# Reading a nanobody interface: mutations against a UBN2_3 domain-containing protein

The starting design is a 114-residue nanobody (VHH) that sits against a largely helical surface of its target, a UBN2_3 domain-containing protein from Pentapetalae. All structures and effects described here come from computation, not from experiment.

Starting nanobody: QVQLQESGGGLVQAGGSLRLSCAASGSVSSDSAMGWYRQAPGKQREFVAISYRGSPYYAGSVKGRFTISRDNAKNTVYLQMNSLEPEDTAVYYCNVMTLRGEYWGQGTQVTVSA

Target, possibly one domain of the full protein: MTNIKNWKFITLDIFGKNYLSWILDVKLHLSAKKLRHTIEEENIASNEERVTALIFLRHHIDDGLKYEYRTVENPLELWQNLNDRFEHLKVVVLPKALNDWSQLRLK

Predicted structure:
């Protein structure tokens, strides 16, 4: 039986080098803590749940990112901001004007 | 795309056992997470167990009674459920989370009668 505290996952790199695996790790950890809903739209999370999830997210991002988003007090908002910042790394369809950049990038 | 096929649900008396299976088709890497969630009527879907990077993780309510295992060669995850209680009654959903996305099975009903 494995304690959730022994779940190794690496903090989000300031340039998002590990963004995809970080998303996976965050979703899994929040699910295990019964906090997955705190990063879902239109959630009814309690204040205690929101604070717990926010502390968790801030603990698992680079110190530079933590500083940049230091005034964000909602875990869903922080989650959305980080996703917006690094979403292009999913090789997801970008705005048409930016699509050609993805063809020149290493994954 | 990953498609999931669950099996093993059913009706069992309290104290009994069931074993759920979930086979994934398509490309599923060995470092993906495979696991189980459940949803009882009128409740939010809740985490049950997950196998990730060779380690199992369990919800506190099932710890010690349920065992998750995974056969990476078959892309299949299993949930052995022992000492079942009426409170374990729920639809159990298989979940696979990969770097490219999250996938859910259709659910299998588990009913534990007193």
């Amino acid at each position: 039986m494995t304690n959730i505290k022994n779940w190794k996952f690496i903090t989000l790199d300031i340039f998002g080098k590990n963004y995809l695996s970080w998303i996976l790790d965050v979703k899994l950890h929040l699910s295990a803590k019964k906090l997955r809903h705190t990063i879902e739209e239109e959630n009814i999370a309690s204040n205690e749940e929101r604070v717990t999830a926010l502390i968790f997210l801030r603990h698992h991002i680079d110190d530079g990112l933590k500083y940049e988003y230091r005034t964000v007090e909602n875990p869903l908002e922080l989650w959305q901001n980080l996703n917006d910042r690094f979403e292009h790394l999913k090789v997801v369809v970008l705005p048409k004007a930016l699509n050609d950049w993805s063809q020149l990038r290493l994954k | 795309q990953v498609q999931l096929q669950e099996s093993g649900g059913g009706l069992v008396q309290a104290g009994g056992s069931l074993r759920l299976s979930c086979a994934a088709s398509g490309s599923v890497s060995s470092d993906s997470a495979m696991g189980w969630y459940r949803q009882a009527p009128g409740k939010q879907r809740e985490f049950v167990a997950i196998s990730y990077r060779g380690s199992p993780y369990y919800a506190g309510s099932v710890k010690g009674r349920f065992t998750i295992s995974r056969d990476n060669a078959k892309n299949t995850v299993y949930l052995q459920m022992n000492s079942l209680e009426p409170e374990d009654t729920a639809v159990y959903y298989c979940n696979v989370m990969t770097l490219r996305g999250e996938y859910w099975g259709q659910g299998t009903q588990v009913t534990v009668s007193a």

Numbering runs sequentially along each chain and follows no antibody scheme. Target residues are always labelled as such; all others belong to the binder.

In CDR2, I50, Y52 and Y57 gather around target W7, while Y52 forms a hydrogen bond and R53 a salt bridge with target D25. A33 of CDR1 joins I50 and Y52 against target L28. In CDR3, M97 lies across target L24, K27 and L28, L99 meets target L20, and E102 forms a salt bridge with target R36. From the framework, Y37 and F47 contact target S31, and E46 pairs with target K34.

## Round 1: E102Y

Q: Is E102Y predicted to disrupt the binder's association with the target?

A: Yes, predicted association is severely disrupted. Tyrosine cannot supply the negative charge that E102 offers target R36, and the variant cannot be placed reliably on the target. The lost salt bridge is the likely cause, and the starting design stays.

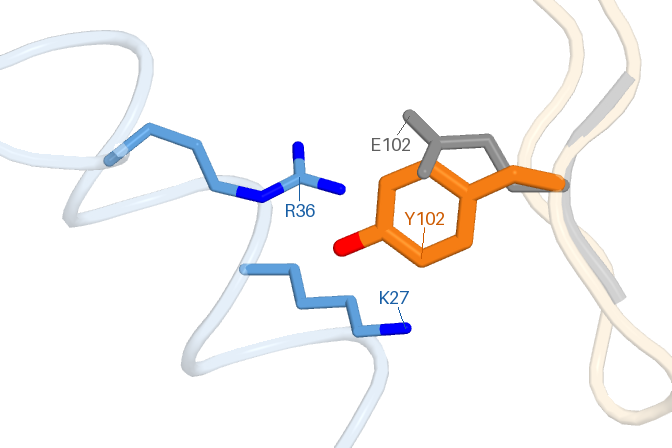
E102Y laid onto the earlier design's pose near target K27 and R36, with the old side chain gray, the new one orange and target residues blue. Each close-up shows one of several predicted models, with close polar atoms joined by dashes; the text goes by what most predictions agree on, which may be fewer bonds.

## Round 2: M97I+L99T

Q: Would dropping M97I+L99T from the panel mean missing a better binder?

A: No, drop it; predicted binding declines sharply. M97 and L99 cover a mostly nonpolar stretch formed by target L20, L24, K27 and L28, and the variant finds no convincing binding position. Both replacements branch close to the backbone and may lack the necessary reach, but their effects cannot be separated.

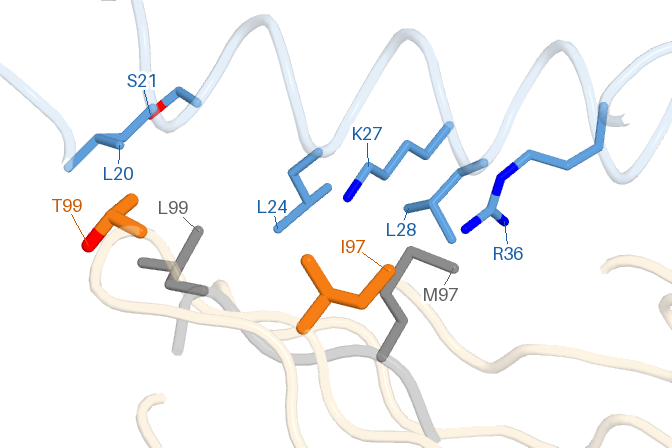
M97I+L99T beside target L20, S21, L24, K27, L28 and R36.

## Round 3: I50T

Q: Does I50T leave predicted binding unchanged?

A: No, predicted binding goes up. I50 in CDR2 rests against target W7 and L28, whereas the smaller, more polar threonine only grazes target W7. Reduced contact does not itself explain a gain, though threonine may ease crowding among its neighbours. I50T is carried forward.

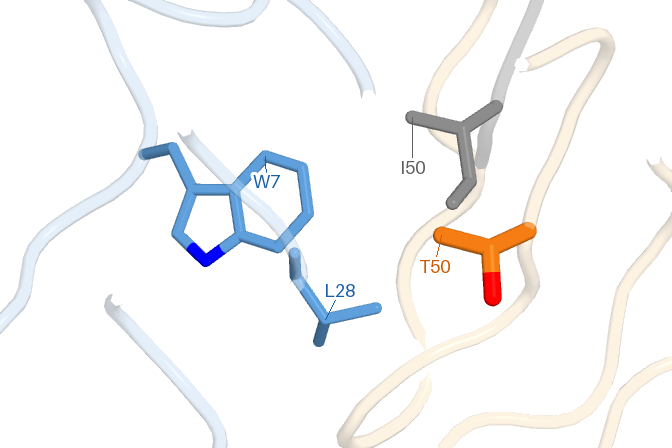
I50T beside target W7 and L28.

## Round 4: Y57L

Q: Is Y57L a gain, a loss or neutral for predicted binding?

A: A predicted gain. In the best design so far, Y57 contacts target N3 and W7; leucine keeps target W7 and trades target N3 for the nonpolar target I4. The binder shifts, bringing F47 against target I4, T50 against target L28 and Y52 against target D25.

The move costs the E46 salt bridge to target K34, along with contacts from A33 to target L28 and from L99 to target S21. A better hydrophobic fit around target I4 plausibly outweighs these losses. Y57L is kept alongside I50T.

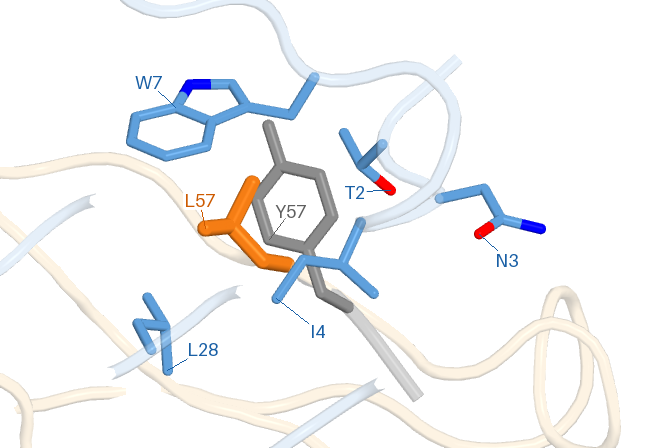
Y57L among target T2, N3, I4, W7 and L28.

## Round 5: Y52G

Q: Quick question: does Y52G make the binder bind the target better?

A: No, it is predicted to bind far worse. Y52 spans target W7, L24, D25 and L28 and hydrogen-bonds to target D25; glycine, having no side chain, keeps no lasting contact.

The binder moves, so that A33 reaches target L28 and R53 reaches target L24. However, F47 leaves target I4, and Y58 loses its backbone hydrogen bonds to target T2 and I4. The ring appears to hold the wider interface in position, and Y52 stays.

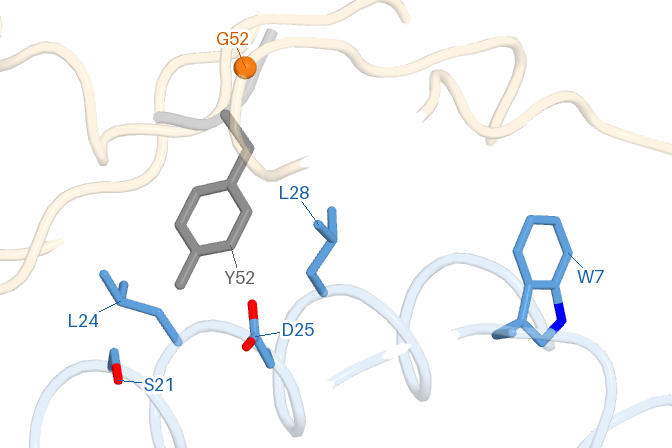
Y52G with target W7, S21, L24, D25 and L28.

## Round 6: Y52P+A59P

Q: If the Y52P+A59P variant were made, would it lose grip on the target?

A: Yes, its grip is expected to loosen greatly, and no dependable bound arrangement emerges. Proline removes the aromatic ring and hydroxyl of Y52, while A59 has no persistent target contact to lose. Round 5 suggests that losing Y52 could suffice, although either proline might also distort CDR2. Neither is kept.

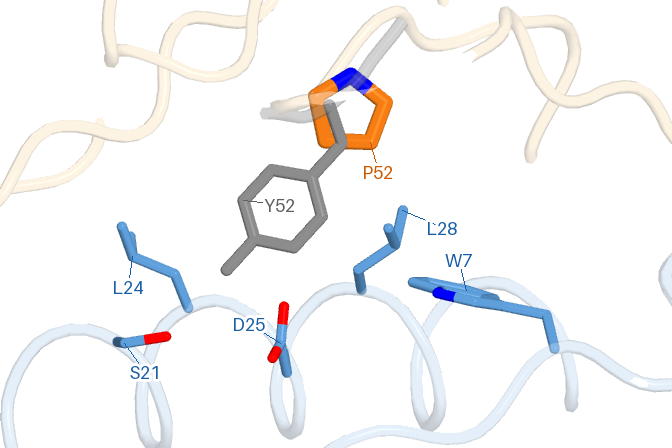
Y52P with target W7, S21, L24, D25 and L28.

## Round 7: S30F

Q: Is S30F predicted to disrupt association with the target?

A: No, predicted association is essentially unaffected. Neither serine nor phenylalanine at this CDR1 position makes sustained contact with the target, so the added hydrophobic surface seems to go unused. S30 is retained.

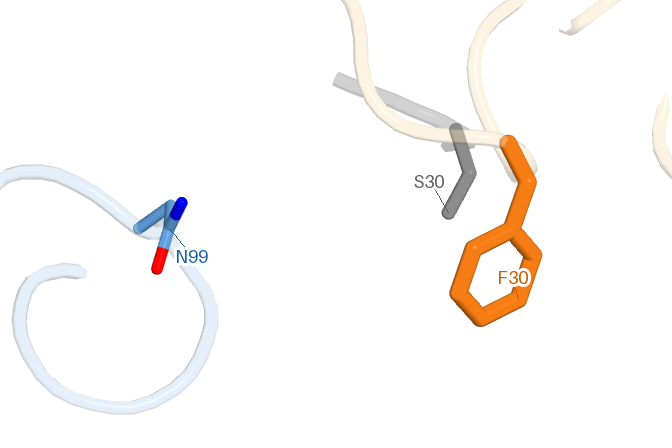
S30F shown with target N99.

## Round 8: D31F

Q: If D31F were left off the panel, would a better binder be missed?

A: No, leave it off; predicted binding declines. D31 in CDR1 only brushes target L24 and N99, and phenylalanine just brushes target L24. Elsewhere, E46 regains its salt bridge to target K34 and S55 meets target W7, so the contacts do not explain the decline.

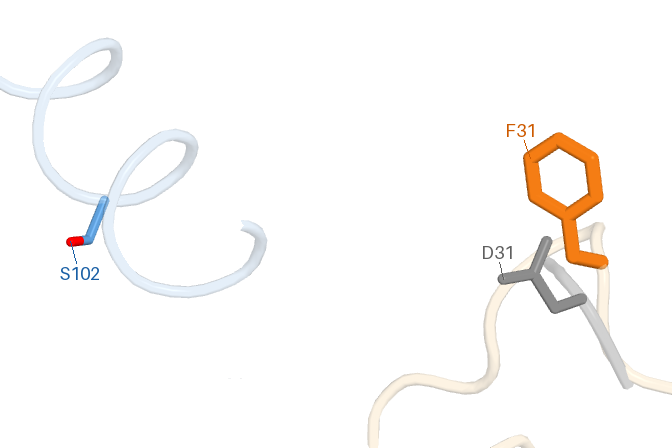
D31F shown with target S102.

## Round 9: Y58F+L99V

Q: Does Y58F+L99V leave predicted binding unchanged?

A: Yes, predicted binding is about the same. F58 keeps the hydrogen bonds to target T2 and I4, which use the backbone and need no tyrosine hydroxyl, and adds contact with target M1. L99 by now touches target L20, I23 and L24; the shorter valine gives up only target I23. The mutations may each be minor or may offset each other, and neither is adopted.

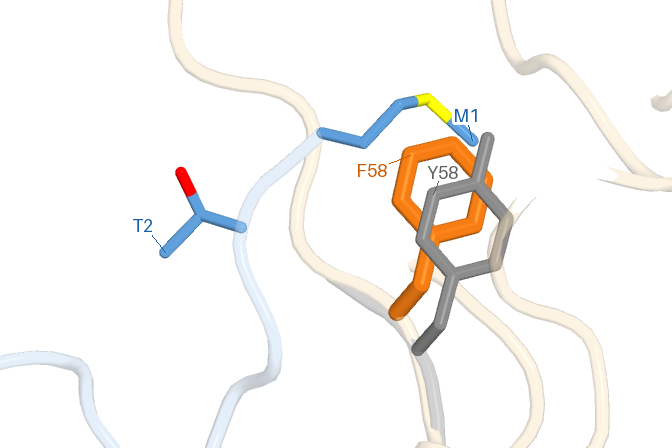
Y58F beside target M1 and T2.

## Round 10: L99D+E102R

Q: How should L99D+E102R be labelled for predicted binding: gain, loss or neutral?

A: A large predicted loss, with no trustworthy placement on the target. L99D puts a charge where leucine meets the nonpolar target L20, I23 and L24. E102R replaces the acidic partner of target R36 with a like charge. Either could be damaging, and both are discarded.

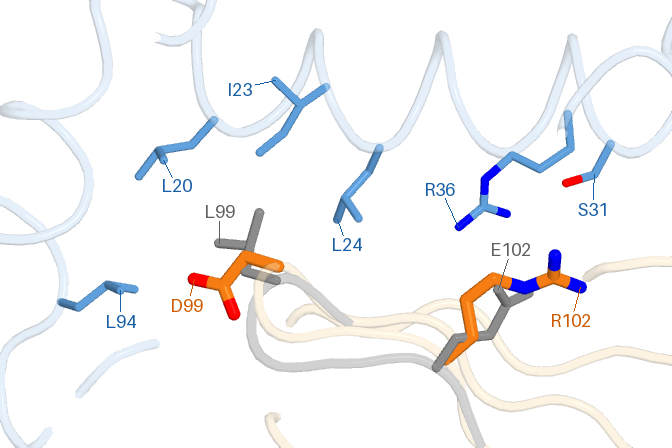
L99D+E102R laid onto the earlier design's pose, with target L20, I23, L24, S31, R36 and L94.

## Round 11: E102D

Q: Briefly, does E102D improve binding to the target?

A: No, predicted binding stays about the same. Aspartate is one methylene shorter than glutamate but still forms the salt bridge with target R36. Set beside E102Y, this suggests that charge matters more here than exact length. The best design so far keeps E102.

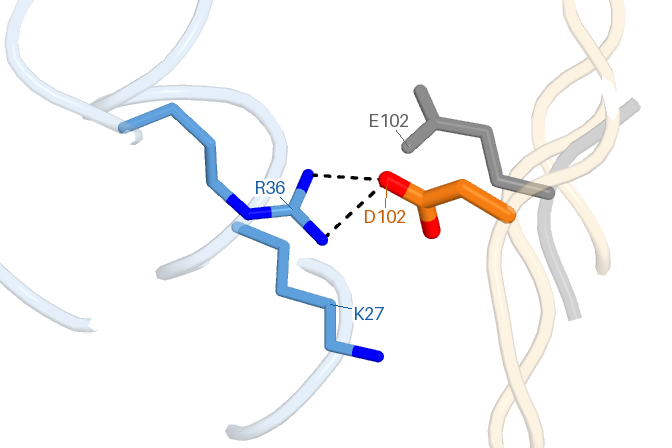
E102D beside target K27 and R36.

## Round 12: D31Q+L99I

Q: Would a D31Q+L99I variant lose grip on the target?

A: No, its modelled grip is much the same. Q31 skims target L24 as aspartate does, while I99 holds target L20 and L24 but lets go of target I23. A33 takes over from T50 against target L28, and E46 again pairs with target K34. These exchanges appear to balance, and the pair is not carried forward.

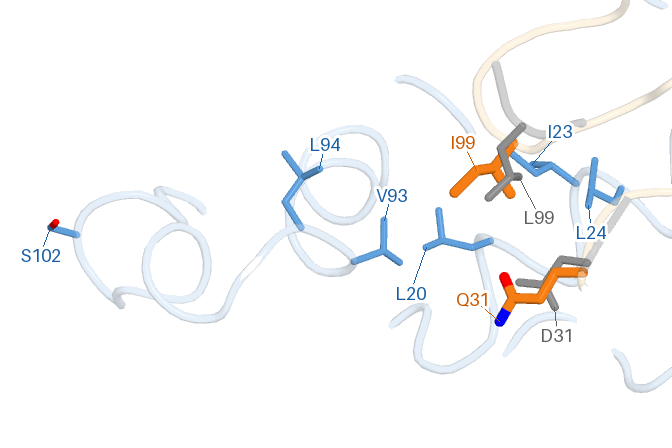
D31Q+L99I with target L20, I23, L24, V93, L94 and S102.

## Round 13: P56T

Q: Does P56T disrupt the binder's modelled association with the target?

A: Yes, modelled association weakens. Both residues make only glancing contact with target T2, yet the binder shifts. Y58 loses its backbone hydrogen bond to target T2, F47 leaves target I4, and Y52 loses its packing against target D25.

A hydrogen bond from Y37 to target S31 appears, as do contacts from F47 to target S31 and from T50 to target W7, without making up the difference. Proline's rigid ring may help shape CDR2, and P56 stays.

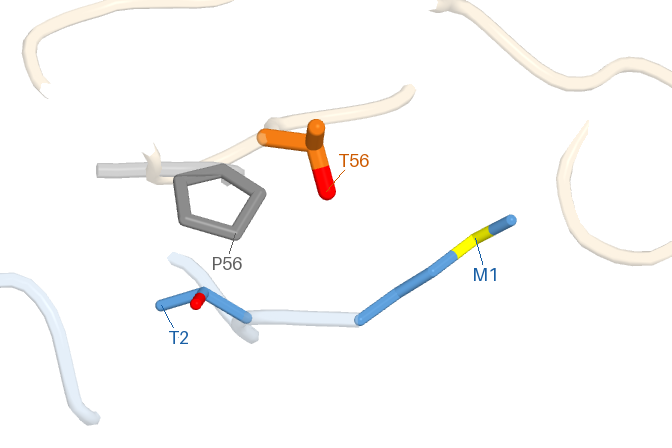
P56T beside target M1 and T2.

## Round 14: Y58E+L99Y

Q: Would dropping Y58E+L99Y from the panel mean missing a better binder?

A: Yes, keep it; it is predicted to bind better. E58 preserves the backbone hydrogen bonds to target T2 and I4 and adds contact with target M1. P56 and framework I68 also meet target M1 as K63 leaves it, and P56 gains a backbone hydrogen bond to target T2.

In CDR3, Y99 keeps target L20 and exchanges target I23 and L24 for target K90, plausibly through its longer reach. The gain could come from this contact, the extended backbone pairing or both, so neither mutation earns sole credit. Both join the best design so far.

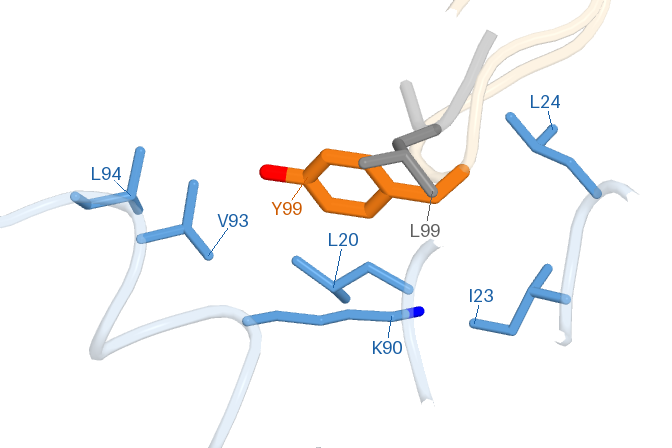
L99Y among target L20, I23, L24, K90, V93 and L94.

## Round 15: E102R

Q: Does E102R leave predicted binding unchanged?

A: No, predicted binding falls steeply, and the bound position becomes uncertain. Arginine cannot replace the E102 salt bridge and probably repels target R36. Charge reversal alone could therefore account for round 10, leaving the effect of L99D unresolved. E102 stays.

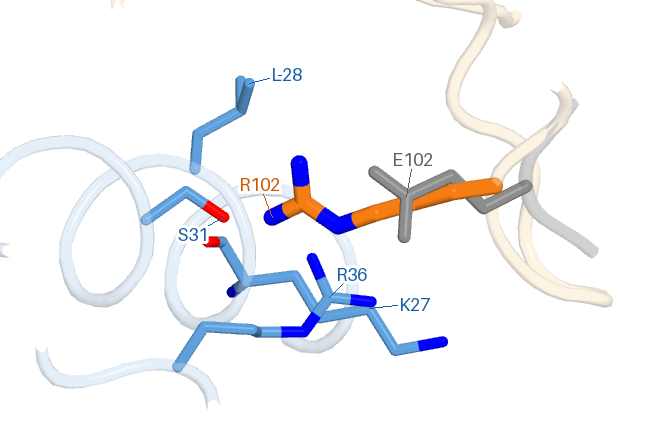
E102R laid onto the earlier design's pose, with target K27, L28, S31 and R36.

## Round 16: D31R

Q: Does D31R count as a gain, a loss or neutral for predicted binding?

A: A large predicted loss. Like aspartate, arginine scarcely reaches target L24, but the binder repositions. P56 loses contact with target M1 and its backbone hydrogen bond to target T2, and L57 also parts from target T2.

Since phenylalanine also hurts and glutamine is tolerated alongside L99I, bulk may be unwelcome here, perhaps more so with a positive charge. The local contacts do not establish this. D31 is retained.

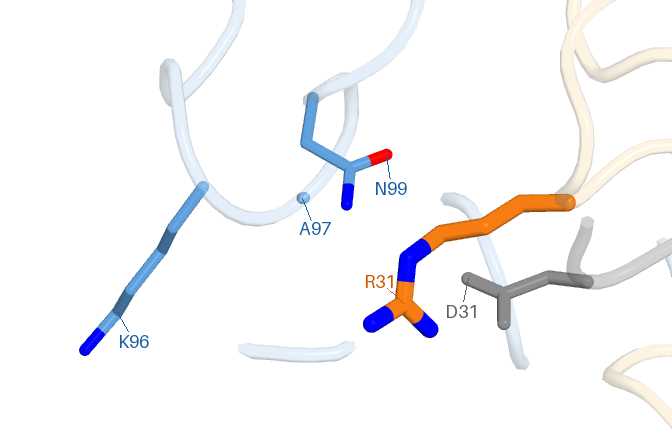
D31R shown with target K96, A97 and N99.

## Round 17: L57I

Q: Quick question: does L57I make the binder bind better?

A: No, it is predicted to bind far worse. Isoleucine keeps leucine's contacts with target I4 and W7 but loses target T2. P56 and E58 also lose their backbone hydrogen bonds to target T2, and F47 separates from target I4. Branching nearer the backbone may interfere with the close pairing of the chains, even at equal size. L57 stays.

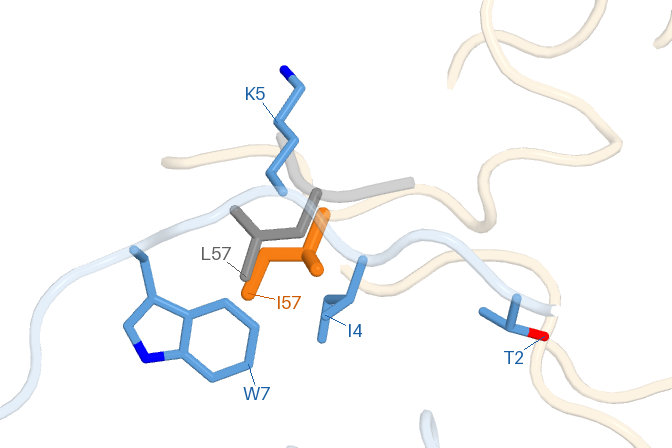
L57I among target T2, I4, K5 and W7.

## Round 18: R100V

Q: If the R100V variant were made, would it lose grip on the target?

A: No, its predicted grip stays about the same. R100 in CDR3 only grazes target L94, and valine makes no consistent contact, although Y99 picks up target L24. Position 100 seems peripheral, and the mutation is not adopted.

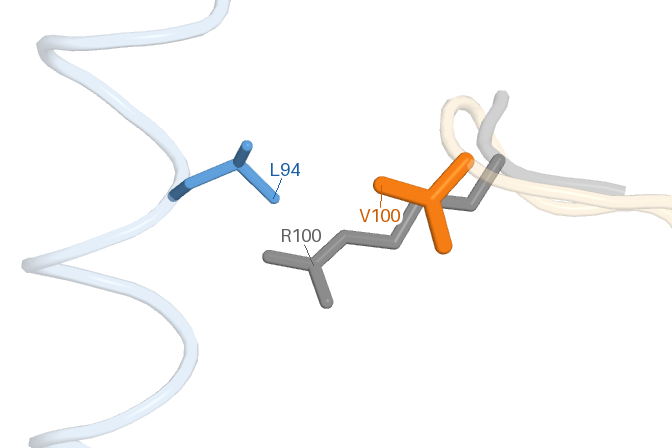
R100V beside target L94.

## What this target wants from a binder

The best design overall carries I50T+Y57L+Y58E+L99Y. It is predicted to bind far better than the starting nanobody, and its interface is modelled with confidence.

Final sequence: QVQLQESGGGLVQAGGSLRLSCAASGSVSSDSAMGWYRQAPGKQREFVATSYRGSPLEAGSVKGRFTISRDNAKNTVYLQMNSLEPEDTAVYYCNVMTYRGEYWGQGTQVTVSA

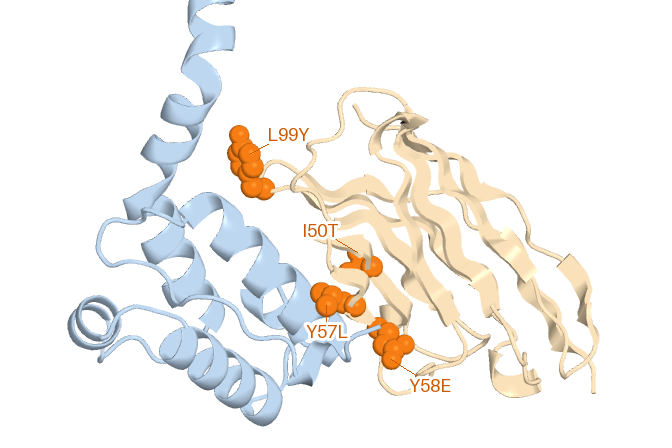
The whole final complex, with the target pale blue, the binder pale orange and side chains that differ from the start as orange spheres.

The predictions favor tyrosine at binder position 52, covering target W7, L24 and L28 and joining R53 in engaging target D25. They also favor an acid at binder position 102, either glutamate or aspartate, opposite target R36.

Along the target's N-terminus, they favor backbone pairing through P56 and E58, with L57 and F47 against target I4. Leucine outperforms both tyrosine and isoleucine at position 57, and threonine outperforms isoleucine at nearby position 50. M97 covers target L24, K27 and L28, while position 99 suits a hydrophobic or aromatic side chain against target L20, with tyrosine faring best when paired with E58.

The predictions argue against removing the Y52 ring or the negative charge at position 102, placing phenylalanine or arginine at position 31, and introducing P56T, L57I or the M97I+L99T pair. They show little to gain from S30F or R100V, whose new side chains do not engage the target.